Interviewer: The starting design is a 74-residue minibinder: MKKFSSMDEMAEYVAEILREVIKDLAYANGEGKKATAKEVEEQVEALANEIQGDYKLTPGQLEELKEKVRKRLQ

Its target is an acetyltransferase from Fusobacterium: MKEYILKNGKKLVIRLAEEKDAEGLLVHINQAGRETDFLGFGKEGYDKDIEDEKKYIKSFTPKNFMLVAVIDDEIIASCSIGAREERIRLKHMGNLGICVQKKAWGIGVGKYLMEYALEKAKEGGLTKVNLDVRIDNEKAIHLYEKFGFEKEGTIKKCLFIDGVYYDNYIMGREV

Modelled complex:
């Protein structure tokens, strides 16, 4: 668990999600989806229920987990690491997904989540972390490059949103 | 970490990021809504202060960066 005092004096807590967080996590994810087109889901909502989230949280391993960022008992950001642990040749790699609500933009939450997620990934035995990001998501690319991620390829037509296709970079870093 | 040869180059980089942030703010505010001037200024301050810390800008350089960025966002 990591704790920070933000510039506005509020306490930020970054920790593993717990089963009690299932409802708050869904609220957070759905709110973030309404706030941007850069995620793999949007206004239509994330199609998981509370029991699905509890099962996901209960299944955490050192290579498969989610961190939550909490201010005033509210989840306002999350970061997931997911590895294909059943695949002997692939289980050294984890995929990172990060999701920050509008009200938490510009106060360092993404930086703190990334720091702790990469620390946990290394502790869990991952040697490579990858992510997908829309090529036009300049803010996210800025954050990832700051943390040593490099562009490793482009996937065309990765997202289809309101009749328009969007391309993603594949970015990665060694751990 | 990106290297810049001038304050103008740094300001253009920061402005390009913020143009996307402004689109996100408008989207998050809802159909037909725009980013408010207050929201935009808060993001200018946040990113400029991050850049100041990363590149060790003096207070004068920070103010120059903010002014150049604001001009580019007009």
């Amino acid at each position: 668990m990591k704790e920070y005092i933000l510039k506005n004096g509020k306490k930020l807590v970054i920790r593993l999600a717990e089963e009690k967080d299932a409802e708050g996590l869904l609220v957070h994810i759905n709110q973030a989806g309404r706030e941007t087109d850069f995620l793999g889901f949007g206004k239509e909502g994330y199609d998981k229920d509370i029991e699905d989230e509890k099962k996901y949280i209960k299944s955490f391993t050192p290579k498969n987990f989610m961190l939550v960022a909490v201010i005033d008992d509210e989840i306002i950001a999350s970061c997931s690491i997911g590895a294909r642990e059943e695949r002997i040749r692939l289980k050294h790699m984890g995929n990172l997904g990060i999701c920050v609500q509008k009200k938490a933009w510009g106060i360092g939450v993404g930086k703190y989540l990334m720091e702790y997620a990469l620390e946990k990934a290394k502790e869990g035995g991952l040697t490579k972390v990858n992510l997908d990001v829309r090529i036009d998501n300049e803010k996210a690319i800025h954050l990832y490059e700051k943390f040593g991620f490099e562009k490793e390829g482009t996937i065309k037509k990765c997202l289809f949103i309101d009749g328009v296709y969007y391309d993603n970079y594949i970015m990665g870093r060694e751990v | 970490m990106k290297k810049f040869s001038s304050m103008d180059e740094m300001a253009e980089y920061v402005a390009e990021i913020l143009r996307e942030v402004i689109k996100d703010l408008a989207y998050a505010n809802g159909e037909g809504k725009k980013a408010t001037a207050k929201e935009v200024e808060e993001q200018v301050e946040a990113l400029a202060n991050e850049i100041q810390g990363d590149y060790k800008l003096t207070p004068g350089q920070l103010e120059e960066l903010k002014e150049k960025v604001r001009k580019r966002l007009q």

How does the binder sit?

Designer: The prediction cannot place it reliably. All structures and binding outcomes here are computed, with nothing measured at the bench. Each round compares one mutation with the incumbent, the best design so far.

Interviewer: Is Y27→E, in the binder's first helix, a gain, a loss or neutral for binding?

Designer: A predicted loss. An aromatic ring gives way to an acid, but neither version docks convincingly, so contacts cannot explain it.

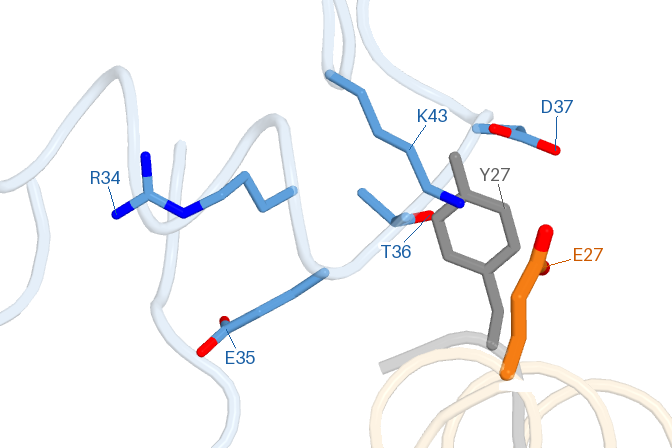
Y27→E near target E35, T36 and D37, with the old side chain gray, the new one orange and target residues blue. Each close-up shows one of several predicted models, with close polar atoms joined by dashes; a bond that most other predictions lack is treated as absent in the text.

Interviewer: Does A28→K, next door, damage the interface?

Designer: Yes, predicted binding suffers. Lysine adds length and positive charge, but the placement stays too uncertain to say why.

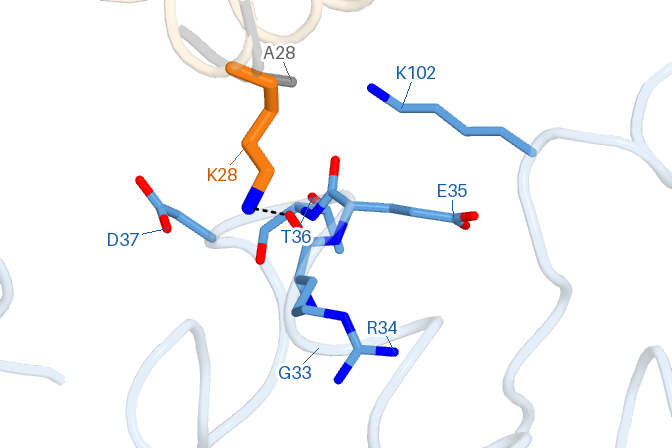
A28→K near target E35 and K102, with the old binder overlaid on the new pose.

Interviewer: Will E39→H, in the second helix, bind worse?

Designer: Yes, it is expected to. The binder gives up a negative charge and still has no dependable pose to interpret.

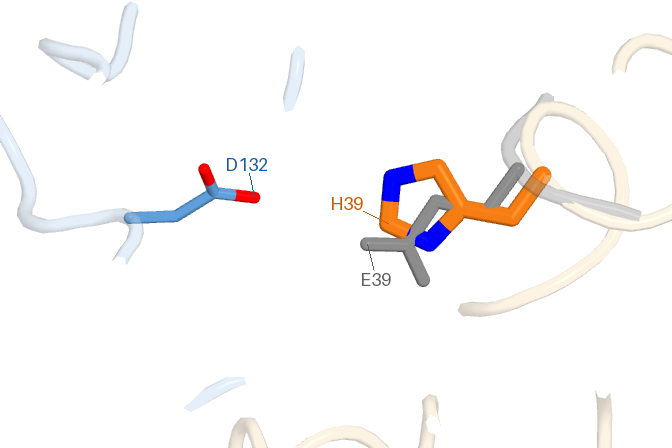
E39→H near target D132, with the old binder overlaid on the new pose.

Interviewer: What is the net effect of Y13→E, in the first helix?

Designer: A net loss in predicted binding. The ring may matter, though there are no trustworthy contacts to confirm that.

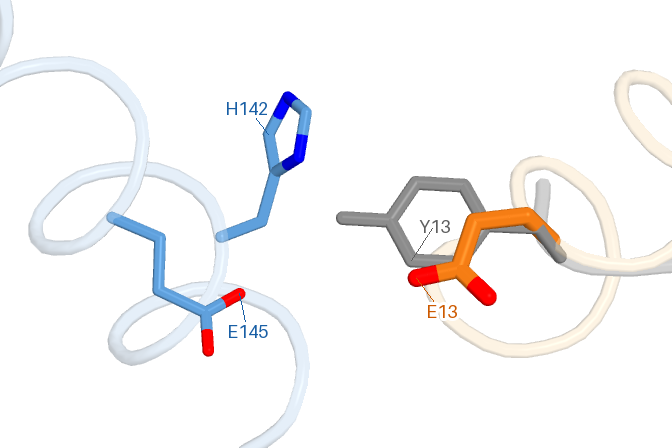
Y13→E near target H142 and E145.

Interviewer: How would you label Y13→H?

Designer: A computed loss, again without a settled pose. Histidine is aromatic too, so a ring alone seems insufficient. The start remains the incumbent.

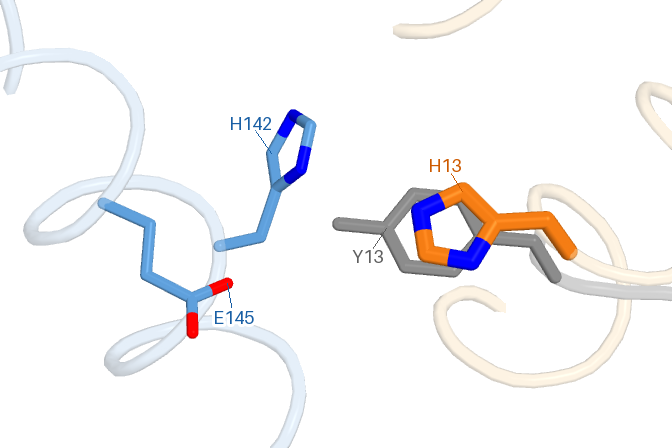
Y13→H near target H142 and E145.

Interviewer: Does E20→S, further along that helix, harm the interface?

Designer: No, predicted binding improves greatly. The previously unplaced binder now docks, with S20 against target E138 and hydrogen-bonded to the backbone of target K139. Glutamate was plausibly too long and too negative beside the target's acidic D136 and E138. This becomes the incumbent.

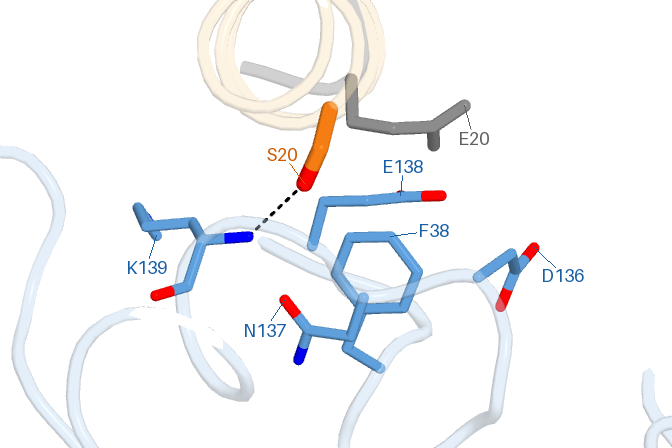
E20→S near target D136, E138 and K139.

Interviewer: Is D24→Q, one turn on, going to bind worse?

Designer: No, better in the prediction, and it is carried forward. D24 hydrogen-bonds to target T36, rests against F38 and W105, and forms a salt bridge with K139, but lies near the target's negative D37. Q24 gives up the bridge, keeps the other contacts and hydrogen-bonds to D37. Turning repulsion into a bond probably outweighs the loss.

Elsewhere, binder S20 gains a hydrogen bond to the backbone of target D136. Binder K23 loses its salt bridge with D136, along with an unfavorable approach to target R134.

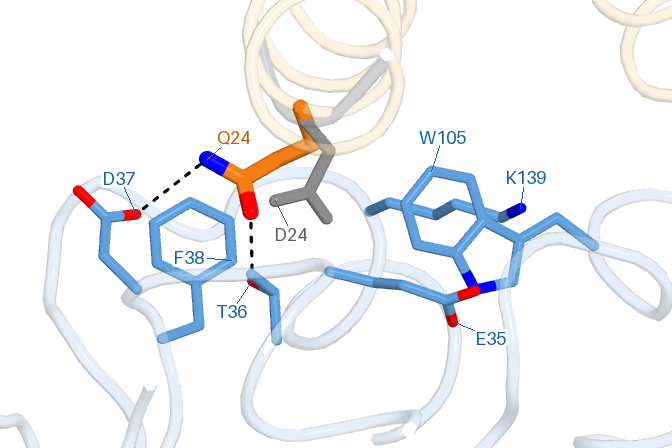
D24→Q near target T36, D37, F38, W105 and K139.

Interviewer: What does A28→I do overall?

Designer: It lowers modelled binding. Alanine touches target E35 and K102, and isoleucine also reaches W105, while binder S20 gains a hydrogen bond to target E138's backbone. But binder Q24 loses its hydrogen bonds to target T36 and D37, as does binder N29 to target K102. The extra bulk seems to displace its polar neighbors.

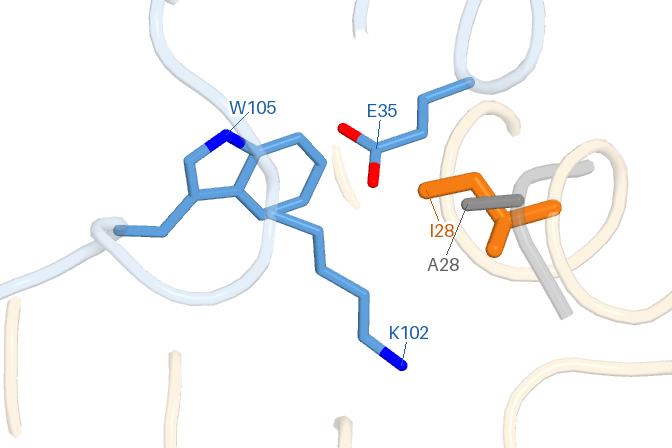
A28→I near target E35, K102 and W105.

Interviewer: Gain, loss or neutral for V21→D, in the first helix?

Designer: A large predicted loss. Valine lies against target K139; aspartate does too, adding a salt bridge. Binder Q43 switches its hydrogen bond from target W105's backbone to K139. Perhaps stripping water from the acid costs more than the bridge repays, whereas valine suits lysine's hydrocarbon stem.

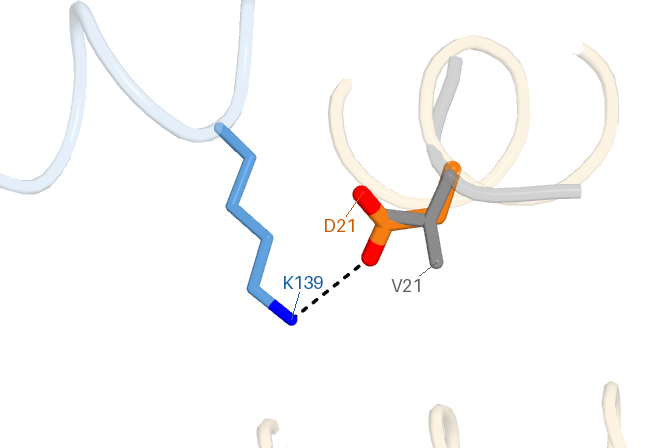
V21→D beside target K139.

Interviewer: Can you tell me whether S20→H damages the interface?

Designer: Yes, binding is expected to suffer. Histidine keeps contact with target E138 and leans on D136, but loses serine's hydrogen bond to the D136 backbone. A small hydroxyl apparently fits here better than either histidine or glutamate.

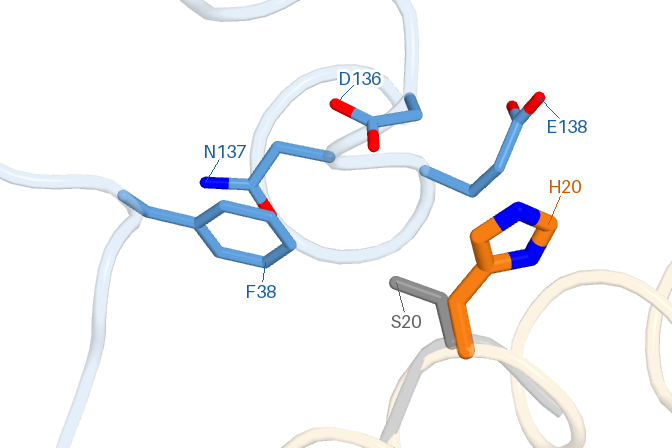
S20→H near target D136, N137 and E138.

Interviewer: Will L25→V, also in the first helix, bind worse?

Designer: Yes, far worse by prediction. Leucine spans target K102 and W105, while the shorter valine reaches only W105. Binder Q43 loses its hydrogen bond to that tryptophan's backbone, although binder E50 gains a salt bridge with target K139. Reach probably matters, and valine is also less suited to helices.

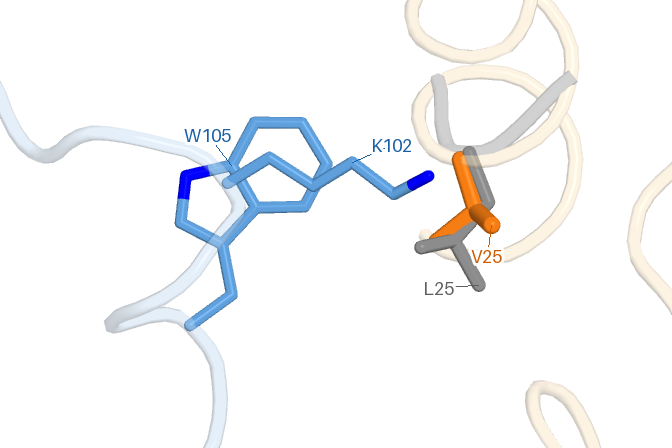
L25→V near target K102 and W105.

Interviewer: What is the net effect of E16→K, earlier in that helix?

Designer: A net gain in computed binding, making a new incumbent. Both side chains touch target E138, but lysine replaces a like-charge pairing with a salt bridge, which likely explains the gain.

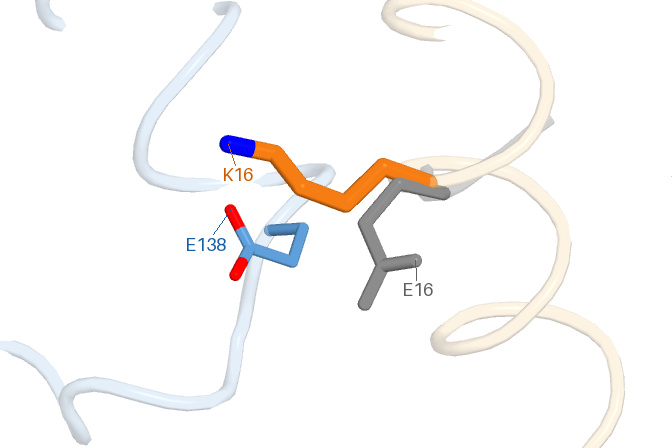
E16→K beside target E138.

Interviewer: With K16 in place, how would you label Q24→D?

Designer: A predicted loss. Aspartate recovers the salt bridge with target K139 but drops the hydrogen bond to D37, and binder S20 loses its bond to target D136's backbone. The neutral amide again appears to support the surrounding hydrogen bonds better.

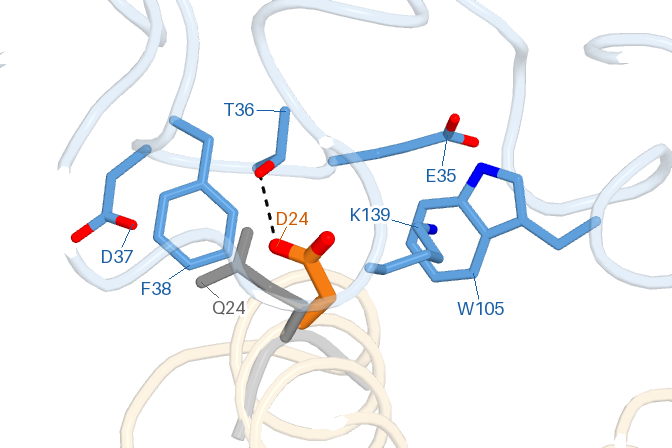
Q24→D near target T36, D37 and K139.

Interviewer: Does T36→S, in a binder loop, hurt the interface?

Designer: No, predicted binding holds about level. Neither side chain makes lasting contact with the target, so removing a methyl group presumably matters little. The incumbent keeps threonine.

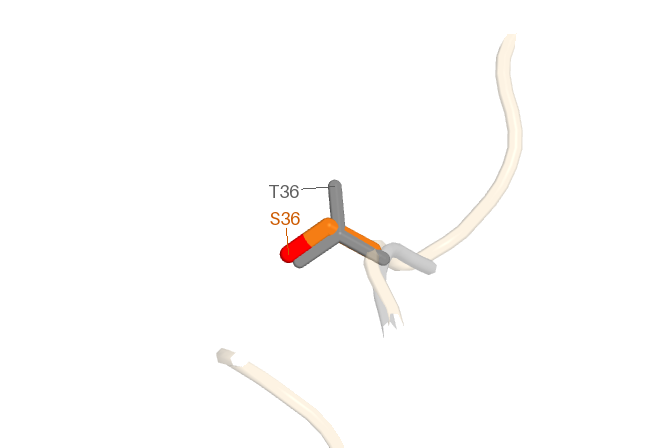
Binder T36→S, with no target residue close enough to draw.

Interviewer: Is E50→W, in the second helix, going to bind worse?

Designer: Yes, it is modelled as far worse. Glutamate hydrogen-bonds to target H142 and forms a salt bridge with K146. With the bulky, uncharged tryptophan, the binder can no longer be placed reliably, suggesting that the acid anchors this helix.

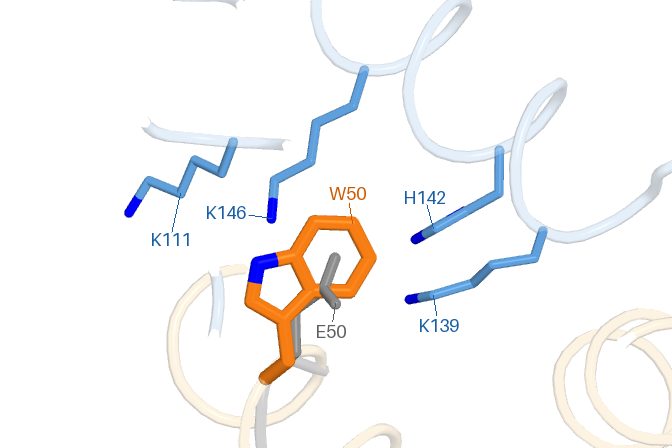
E50→W near target K139, H142 and K146, with the variant overlaid on the earlier design's pose.

Interviewer: Which design ranks best overall?

Designer: The one carrying E20→S, D24→Q and E16→K, with a confident interface and predicted binding far above the start: MKKFSSMDEMAEYVAKILRSVIKQLAYANGEGKKATAKEVEEQVEALANEIQGDYKLTPGQLEELKEKVRKRLQ

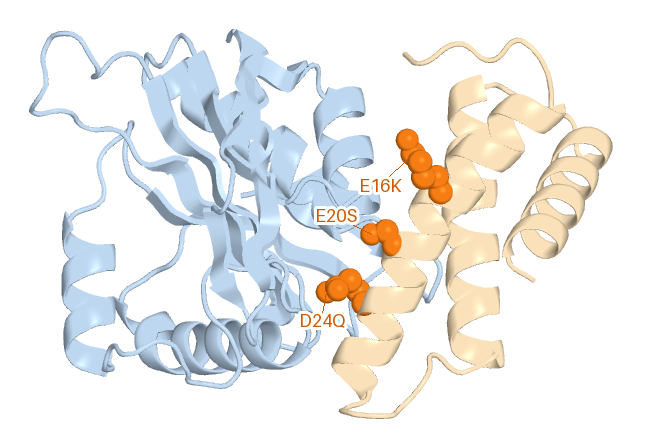
The final complex, with the target pale blue, the binder pale orange and side chains that differ from the start as orange spheres.

Interviewer: What does this target want from a binder?

Designer: The predictions favor a first helix matched to the target's acidic patches: positive K16 for E138, small polar S20 for the backbone of D136 and E138, and neutral Q24 for T36 and D37. They also favor nonpolar V21 against target K139, and long, hydrophobic L25 across target K102 and W105. On either side, binder Y13 meets target H142, while binder Y27 and compact A28 lie by target E35.

On the second helix they favor acids, with E39 facing target K102 and E50 facing target H142 and K146. Binder D54 also pairs with K146, though its contribution is untested.

They disfavor acids at binder positions 13, 16, 20, 21, 24 and 27, bulk at 20, 28 and 50, and shortening at 25. An added contact or salt bridge can still accompany weaker predicted binding, so weigh it against the interactions it displaces.